Scientist: Let's start with the surface the binder covers. What is it made of?

Colleague: The target is a Tautomerase family protein from Parvibium lacunae. The binder, two helices joined by a loop, lies over the start of the target's chain, a nearby proline-containing loop running into a helix, a glycine-containing loop further along, and an arginine near the far end. So the surface mixes greasy patches with both charges.

Scientist: Here are the two starting sequences.
Target: MMMALVRVDFHESRPPDFQEKIGEIITQVMREVLKVPDAENYVIAEAHSHTAVCHQPGVLDDAQRAQIVFIQITLNQGRTTDLKQAFYAELKQRMQEQLGVSTSAIYINLVEVDRANWAFA
Starting binder: RNYEKSIESVLELAEAGKGPEFGETYRRDVFEYGIELLEAALRDGFGTEKFKEVAKKVLEVFKEIAEKNPSLKDLYERYEKLVKKLLS

Co-folded model of the target and the binder:
């Protein structure tokens, strides 16, 4: 397996179809730029209540907290920095164009792991 | 386990691994995935015509990669032996 695991976490005020649409966009960009086959890609997208986003007082106002989209992707090592930068740029662009998400509200974290760190049934 | 979808994934991953955007660790991981998959398929007695077809395509891509990456020659030869066993 050369699996990718994706967590997408966002505020419940996002439109009702946001969960499905963002999952589709992430999957598409990961296939096109990172070359992750759909069959190796697992995405969990979840809306959270306002109180679920915990941070230090005064760091984010309520509007900023409502807009944040967190994307954490665990995948195998071996991609160049340039490829990863192209991925961040393309994903942010499509999220803005197709979903109206401000690029300043998008947080992307790639967690690169050794293939040995995966266990599957 | 979906062997046919998995071998199709190996082919896609191998094709991507020809590019300069992917390093030796990535290519090694793809070869190891292909080897493990064929080993599992042989142990389970799995070998549809589609699976065999894609396994042969993967072999061709692995050959191309190994010609440019000598450190992968041993893994290529292991995969080749498994394909021959699958087709016999």
């Amino acid at each position: 397996m050369m699996m990718a695991l994706v967590r997408v976490d966002f505020h419940e005020s996002r439109p009702p179809d946001f969960q499905e649409k963002i999952g589709e966009i992430i999957t598409q960009v990961m296939r096109e730029v990172l070359k992750v086959p759909d069959a190796e890609n697992y995405v969990i997208a979840e809306a959270h209540s306002h109180t679920a986003v915990c941070h230090q007082p005064g760091v984010l106002d309520d509007a900023q907290r409502a807009q944040i989209v967190f994307i954490q992707i665990t995948l195998n090592q071996g991609r160049t920095t340039d490829l990863k930068q192209a991925f961040y740029a393309e994903l942010k662009q499509r999220m803005q164009e197709q979903l109206g998400v401000s690029t300043s509200a998008i947080y992307i974290n790639l967690v690169e792991v050794d293939r040995a760190n995966w266990a599957f049934a | 386990r979906n062997y046919e979808k998995s071998i199709e994934s190996v082919l896609e991953l191998a094709e991507a691994g020809k590019g300069p955007e992917f390093g030796e660790t990535y290519r090694r991981d793809v070869f190891e995935y292909g080897i493990e998959l064929l080993e599992a398929a042989l142990r389970d007695g799995f070998g549809t015509e589609k699976f065999k077809e894609v396994a042969k395509k993967v072999l061709e891509v692995f050959k191309e990669i190994a010609e440019k990456n000598p450190s992968l020659k041993d893994l290529y030869e292991r995969y080749e032996k498994l394909v021959k066993k699958l087709l016999s």
Which residues meet?

Colleague: On the binder's first helix, S9, E12, L13 and A16 face the target's M2, K35, P37 and E40. In the binder's loop, the backbones of E21 and G23 pair with those of the target's T80 and G78, while F22 lies against K35, R79 and L83. On the second helix, Y26, D29, V30 and Y33 cover the target's M1 and M2, and E36 forms a salt bridge with R115. Nothing here has been measured in a lab: the structures are computed, and each effect is judged by how well a structure prediction model rates the interface.

Scientist: Is G23E, in the binder's loop, something I'd regret ordering, binding-wise?

Colleague: No, predicted binding improves, and G23E is carried forward. E23 keeps the backbone pairing with the target's G78 and now also rests against that residue. E21 gains an extra hydrogen bond from its backbone to T80. A likely reason is that glutamate offers a side chain where glycine has none.

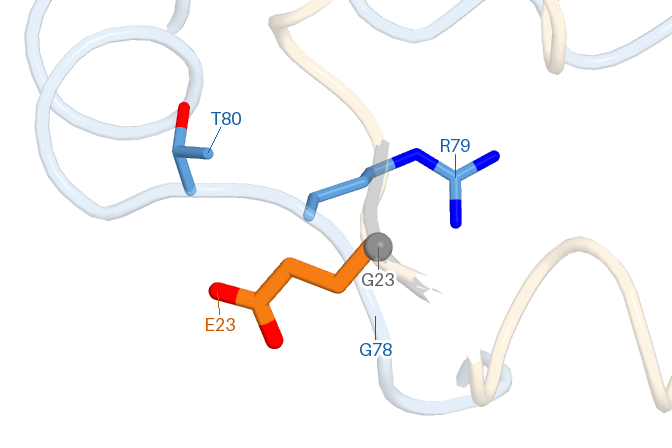
G23E in the binder's loop, with the old side chain gray, the new one orange and the target's G78, R79 and T80 blue. In every panel, a dashed line is a polar contact in that particular model; the text goes by what most predictions agree on, which may be fewer bonds.

Scientist: True or false: the A16Q variant binds the target less tightly than the best design so far does.

Colleague: True, much less tightly by prediction, so the G23E design stays the best. A16 sits on the first helix against the target's K35. With Q16 the model doesn't settle on a placement, so there are no new contacts to compare. The longer side chain may simply be too big for this spot.

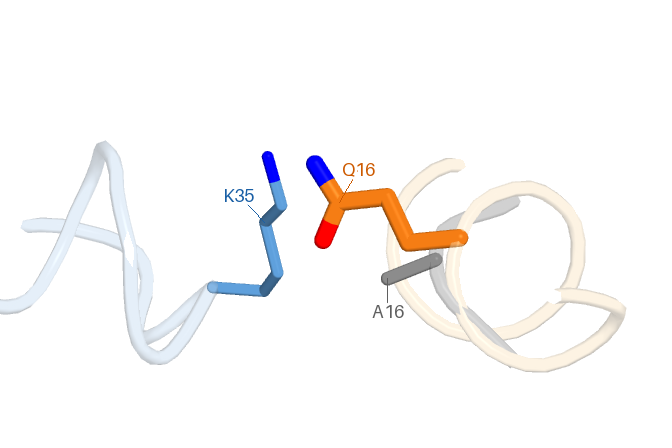
A16Q on the binder's first helix, beside the target's K35.

Scientist: Which direction does the affinity for the target move with Y33R?

Colleague: Sharply downward, the model expects, and the change is dropped. On the second helix, Y33 covers the target's M1 and M2 and hydrogen-bonds to E40. R33 leaves the interface without a dependable arrangement. Perhaps a charged side chain replaces the aromatic surface poorly beside two methionines.

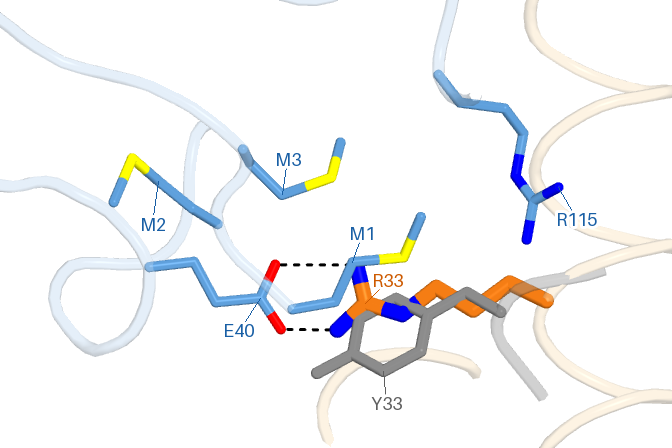
Y33R on the binder's second helix, near the target's M1, M2, M3, E40 and R115.

Scientist: Say we engineered E21Y and E36D into the binder together. Gain, loss, or no real change in binding?

Colleague: No real change is predicted, so the best design so far stays as it is. Y21 keeps the backbone pairing with T80 and the contact with the target's L83, losing only the extra backbone hydrogen bond. D36 keeps the salt bridge with R115, plausibly because aspartate carries the same negative charge as glutamate. The two changes come as a pair, so their separate effects are unknown.

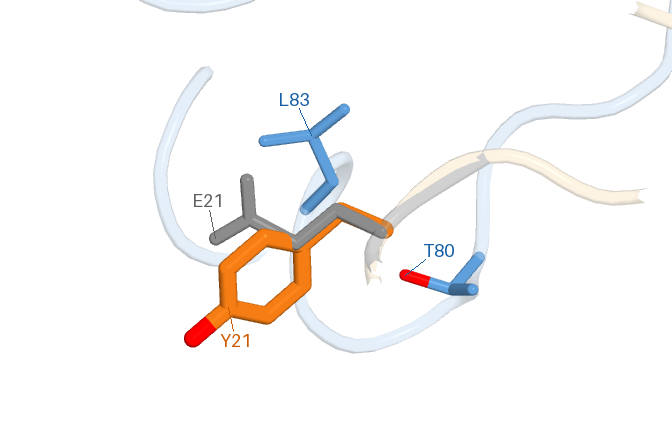
E21Y in the binder's loop, with the target's T80 and L83.

Scientist: How does S6H plus E21I look for binding?

Colleague: Poor; predicted binding deteriorates badly, and neither change is kept. S6, early in the first helix, has no steady contact with the target, while E21 meets T80 and L83. The modelled complex loses its definition, so the contacts can't explain the drop or say which change is responsible.

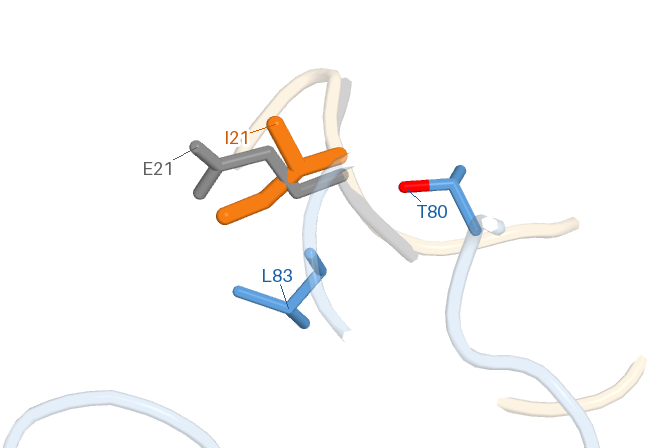
E21I in the binder's loop, with the target's T80 and L83.

Scientist: Could L13W with A16N cost the binder some of its grip on the target?

Colleague: Yes, the grip is expected to loosen, plainly though not drastically, and the pair is set aside. L13 touches the target's M2 and P37. W13 instead covers M1, M2 and E40 and hydrogen-bonds to E40, while N16 still touches K35. Y33 gains hydrogen bonds to N76 and to the backbone of M1, and E23 reaches T80. But S9 loses all its contacts with P37 and E40. The bulky tryptophan may be displacing it, though N16 could also contribute.

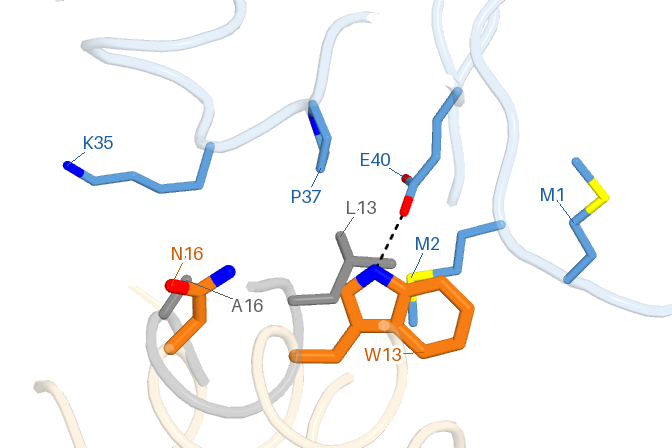
L13W and A16N on the binder's first helix, near the target's M1, M2, K35, P37 and E40.

Scientist: Is E21I together with E23Q something I'd regret ordering, binding-wise?

Colleague: Probably; predicted binding gets far worse, and the best design so far keeps both glutamates. Those residues hold the loop against the target's T80 and G78, and with both replaced the model finds no reliable fit. I21 now appears in two poor designs, each time with a partner, so it is suspect but not proven to be at fault. The contacts offer no clear reason.

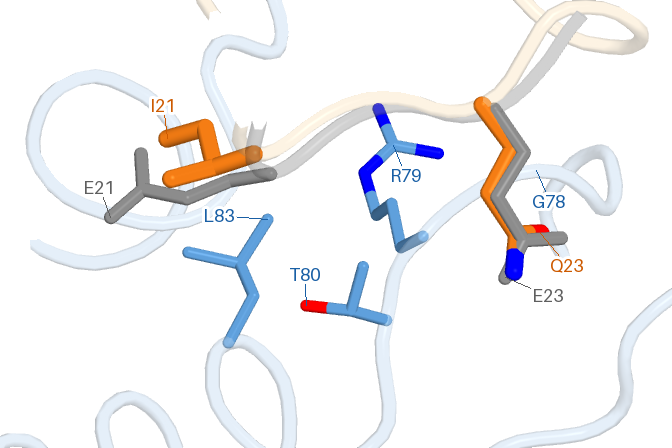
E21I and E23Q in the binder's loop, near the target's G78, R79, T80 and L83.

Scientist: True or false: the variant with S9I and L13W binds the target less tightly than the best design so far does.

Colleague: True, it is predicted to bind far less tightly, and it isn't carried forward. S9 touches the target's P37 and E40 and hydrogen-bonds to E40; L13 lies on M2 and P37. The new arrangement is too uncertain to read. One plausible factor is that isoleucine's side chain can't hydrogen-bond to E40, but W13 may matter as well.

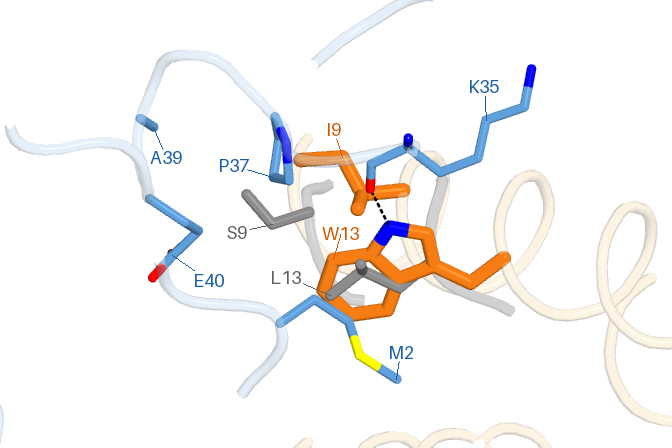
S9I and L13W on the binder's first helix, near the target's M2, K35, P37, A39 and E40.

Scientist: Which direction does the affinity for the target move with S9R and E36K?

Colleague: A long way downward, according to the prediction, so both are left out. S9 serves E40, and E36 serves R115 at the other end of the interface. The model gives no trustworthy placement for the pair. K36 would bring a positive charge towards the target's positive R115, which probably hurts, but the share due to R9 can't be separated.

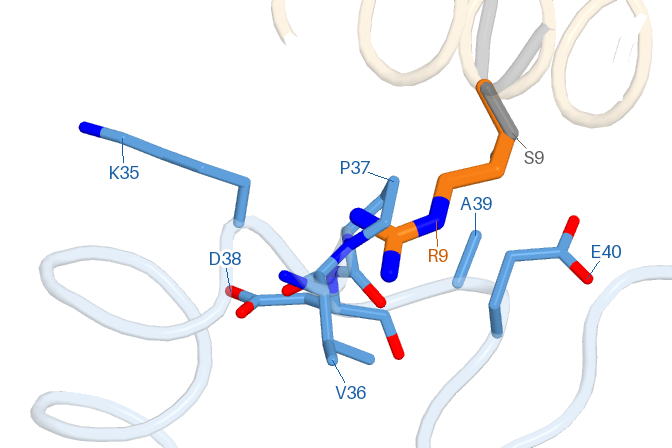
S9R on the binder's first helix, with the variant laid onto the earlier design's pose, near the target's K35, V36, P37, D38, A39 and E40.

Scientist: Say we engineered E23P and Y26F into the binder. Gain, loss, or no real change in binding?

Colleague: Loss, and a large one by prediction; the design is rejected. E23 pairs through its backbone with the target's G78, and Y26, at the start of the second helix, touches M2 and G78. Here the modelled interface is no longer well defined. Proline's backbone is poorly suited to hydrogen-bonded pairing, which may be the trouble, but this design doesn't test F26 separately.

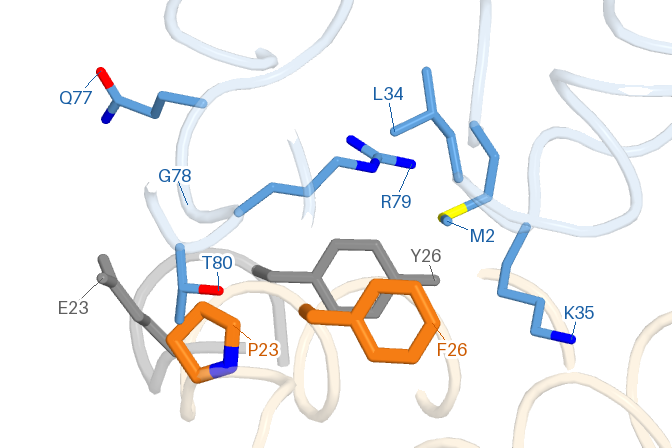
E23P and Y26F in the binder, near the target's M2, L34, K35, Q77, G78, R79 and T80.

Scientist: How does S6D with D29K look for binding?

Colleague: Poor; the model expects binding to deteriorate heavily, and the best design so far is unchanged. S6 still has no steady partner, whereas D29, on the second helix, touches the target's M2 and R115. With both changes, the binder's position is left unresolved. K29 would place like charge near R115, a plausible problem, though D6 isn't cleared of blame.

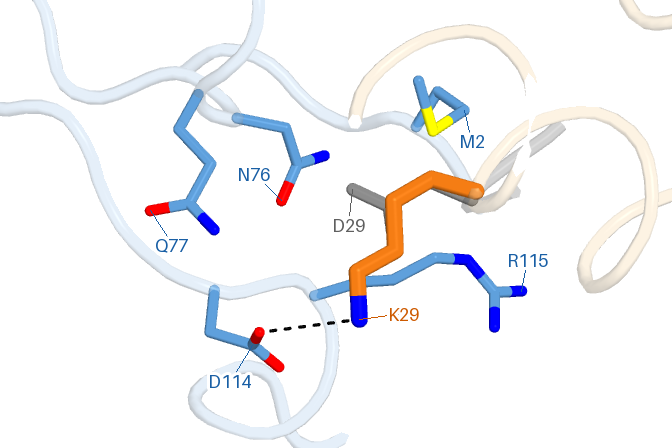
D29K on the binder's second helix, near the target's M2, N76, Q77, D114 and R115.

Scientist: Could L13Y with E21G cost the binder some of its grip on the target?

Colleague: No, the grip is predicted to tighten, and this pair joins G23E in the best design so far. Y13 touches the target's M2, P37 and E40, and its side chain hydrogen-bonds to E40 and to the backbone of M2. G21 keeps its backbone pairing with T80 but gives up L83 and the extra hydrogen bond. E23 gains contact with T80, while S9 loses its hydrogen bond to E40. Tyrosine probably suits this spot by being both aromatic and polar, but the credit can't be divided between the two changes.

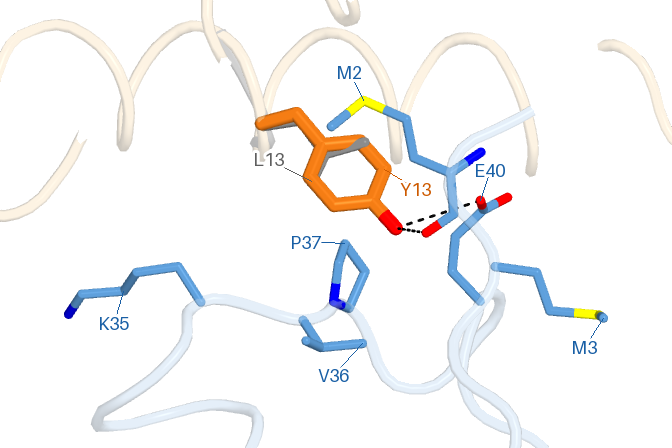
L13Y on the binder's first helix, near the target's M2, M3, K35, V36, P37 and E40.

Scientist: Is E32T something I'd regret ordering, binding-wise?

Colleague: Not really; predicted binding is about unchanged, so the best design so far stands. E32, on the second helix, forms a salt bridge with the target's R115, and T32 makes only slight contact there. The loss may cost little because E36 can still offer R115 a negative charge.

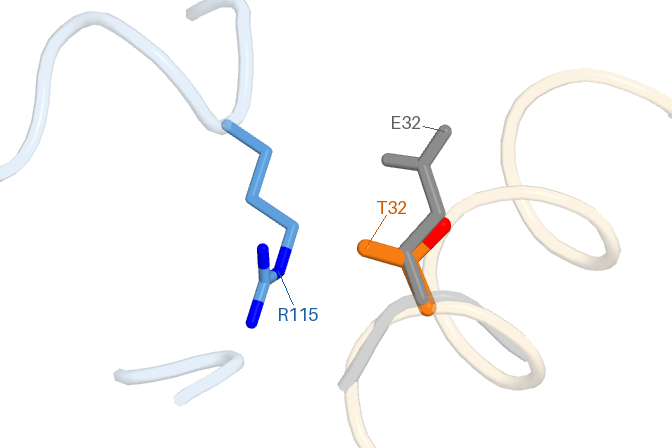
E32T on the binder's second helix, near the target's R115.

Scientist: True or false: the variant with V30E and Y33K binds the target less tightly than the best design so far does.

Colleague: True, much less tightly in the model's view, and both changes are discarded. V30 normally lies on the target's M2, but E30 hardly reaches it. K33 leaves M1, M2 and E40 and lies against R115 instead. S9 regains its hydrogen bond to E40 but loses its packing there and on P37, and Y13 loses its bond to the backbone of M2. Charged side chains probably suit the methionines poorly, though the two changes aren't tested apart.

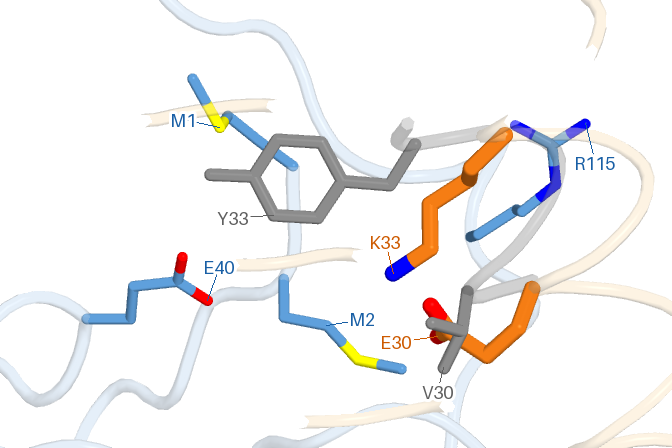
V30E and Y33K on the binder's second helix, near the target's M1, M2, E40 and R115.

Scientist: Which direction does the affinity for the target move with A16Q and E23L?

Colleague: Steeply downward, by prediction, and neither is adopted. Q16 still touches K35, and L23 keeps the pairing with G78 while touching G78, R79 and T80. The damage appears elsewhere: S9 loses its packing on the target's P37 and E40, and E12 loses P37. The larger Q16 may be pushing the first helix away, which would fit the poor result for A16Q alone. L23's own effect stays unknown.

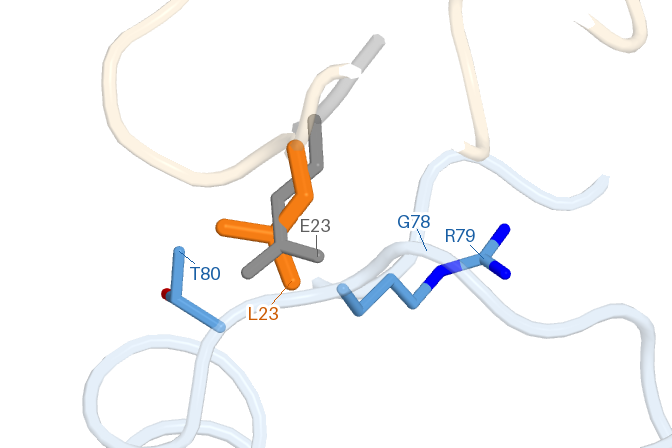
E23L in the binder's loop, near the target's G78, R79 and T80.

Scientist: Say we engineered S6R and Y26F into the binder. Gain, loss, or no real change in binding?

Colleague: Gain, the model predicts, so both enter the best design so far. R6 forms a salt bridge with the target's E40, hydrogen-bonds to Y42 and to the backbone of A39, and touches M1. F26 keeps the contacts Y26 had with M2 and G78. S9 regains its hydrogen bond to E40 and D29 gains one to N76, while Y13 loses its own to E40. Arginine's positive charge plausibly suits E40. Most new contacts are at R6, but that doesn't prove it deserves all the credit.

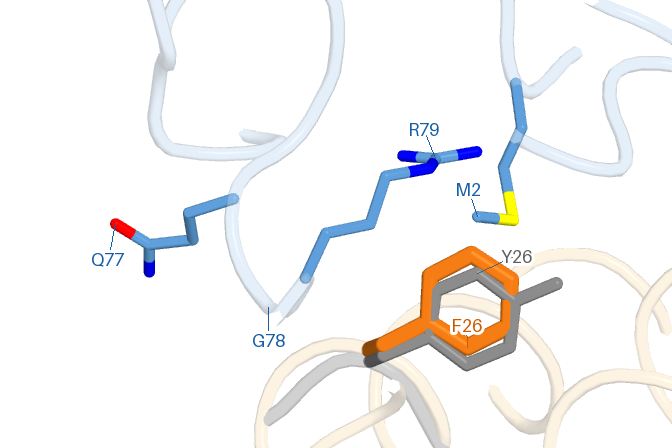
Y26F at the start of the binder's second helix, near the target's M2, Q77, G78 and R79.

Scientist: How does A16Y look for binding?

Colleague: Poor; a large deterioration is predicted, and A16 stays. Y16 still lies against the target's K35, as alanine does, so the listed contacts don't explain the fall. Crowding is a reasonable guess, since the larger Q16 also does badly.

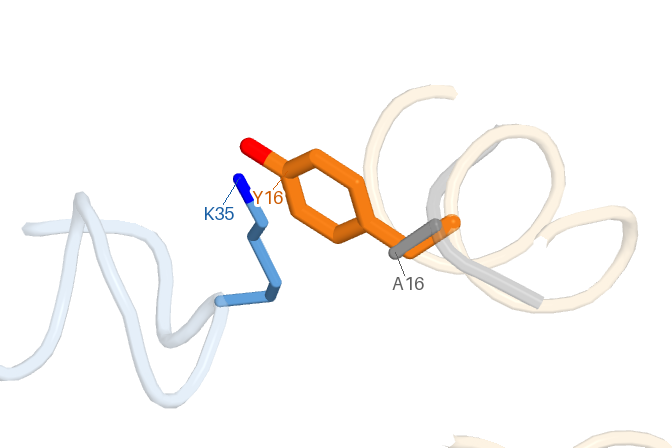
A16Y on the binder's first helix, beside the target's K35.

Scientist: Could F22P cost the binder some of its grip on the target?

Colleague: Yes, the grip is expected to loosen greatly, and F22 is retained. This loop residue lies against the target's K35, R79 and L83. P22 leaves all three and only brushes G78. D29 trades its hydrogen bond to N76 for a salt bridge with R115, which doesn't rescue the prediction. The likely cause is the loss of a large aromatic surface.

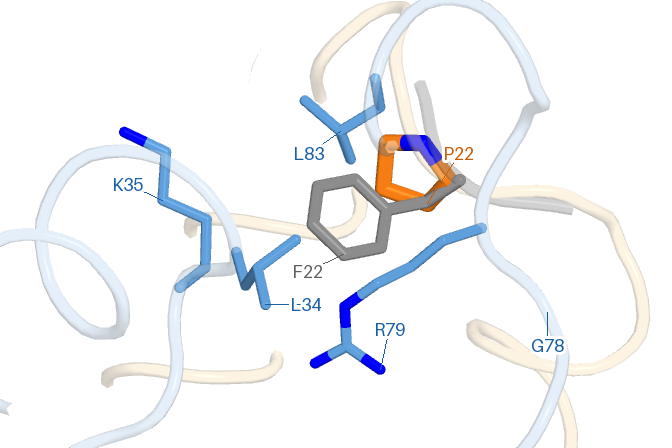
F22P in the binder's loop, near the target's L34, K35, G78, R79 and L83.

Scientist: Is S9T something I'd regret ordering, binding-wise?

Colleague: Probably; predicted binding gets far worse, and S9 remains. T9 still touches the target's P37 and E40 but loses the hydrogen bond to E40. R6 also loses its salt bridge with E40, and D29 its hydrogen bond to N76. Threonine can hydrogen-bond too, so its extra bulk may be what disturbs this corner.

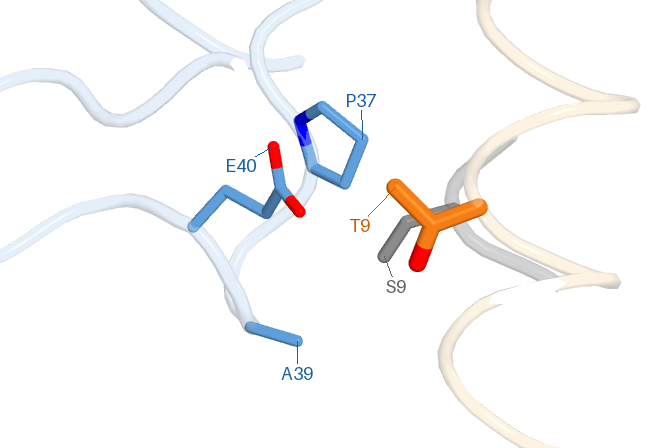
S9T on the binder's first helix, near the target's P37, A39 and E40.

Scientist: So which design is the overall best?

Colleague: The one carrying S6R, L13Y, E21G, G23E and Y26F. It is predicted to bind far better than the starting design, with a well-defined modelled interface, though whether it really binds is unknown.
Best binder: RNYEKRIESVLEYAEAGKGPGFEETFRRDVFEYGIELLEAALRDGFGTEKFKEVAKKVLEVFKEIAEKNPSLKDLYERYEKLVKKLLS

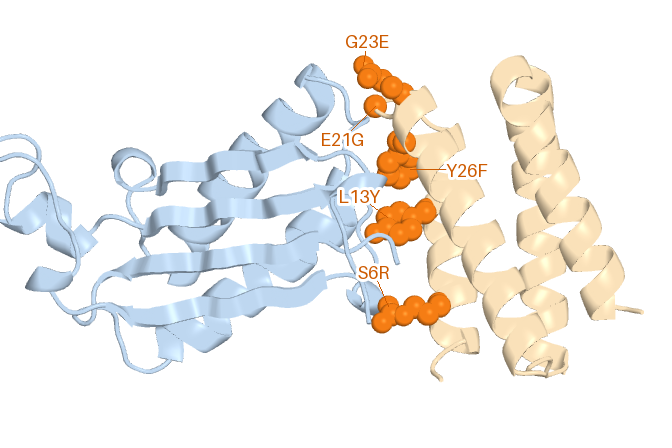
The whole final complex, with the target pale blue, the binder pale orange and the side chains that differ from the start as orange spheres.

Scientist: What does this target want from a binder, then?

Colleague: Around the target's M1, M2, P37 and E40, the predictions favor aromatic side chains that can also hydrogen-bond. Y33 is the clearest case: arginine alone does badly there, and lysine fails alongside V30E. Y13 belongs to an improved design, while W13 appears only in weaker ones, always with a partner. Position 9 favors a small serine, since even threonine is costly. Position 6 seems to suit arginine, which can pair with E40, although that gain came together with Y26F.

Scientist: And beside K35 and the glycine-containing loop?

Colleague: Keep position 16 small: glutamine and tyrosine each do badly alone, and asparagine appears in a weaker pair. Keep F22 for its broad contact with K35, R79 and L83. At 21 and 23, preserve the backbone pairing with T80 and G78. Glutamate at 23 helps by itself; proline there looks risky, though it was tried only with Y26F. Position 21 accepts glycine or tyrosine in the pairs tried, while isoleucine appears only in poor ones. Position 26 seems to need an aromatic ring more than a hydroxyl.

Scientist: That leaves R115.

Colleague: It favors negative charge. Position 36 appears to tolerate either glutamate or aspartate, and D29 is worth keeping. Lysine at 29, 33 or 36 occurs only in poor designs, always with another change, so avoiding positive charge there is sensible but not proven. E32 looks dispensable. V30 is best left greasy against M2, with the same caution, because V30E was never tried alone.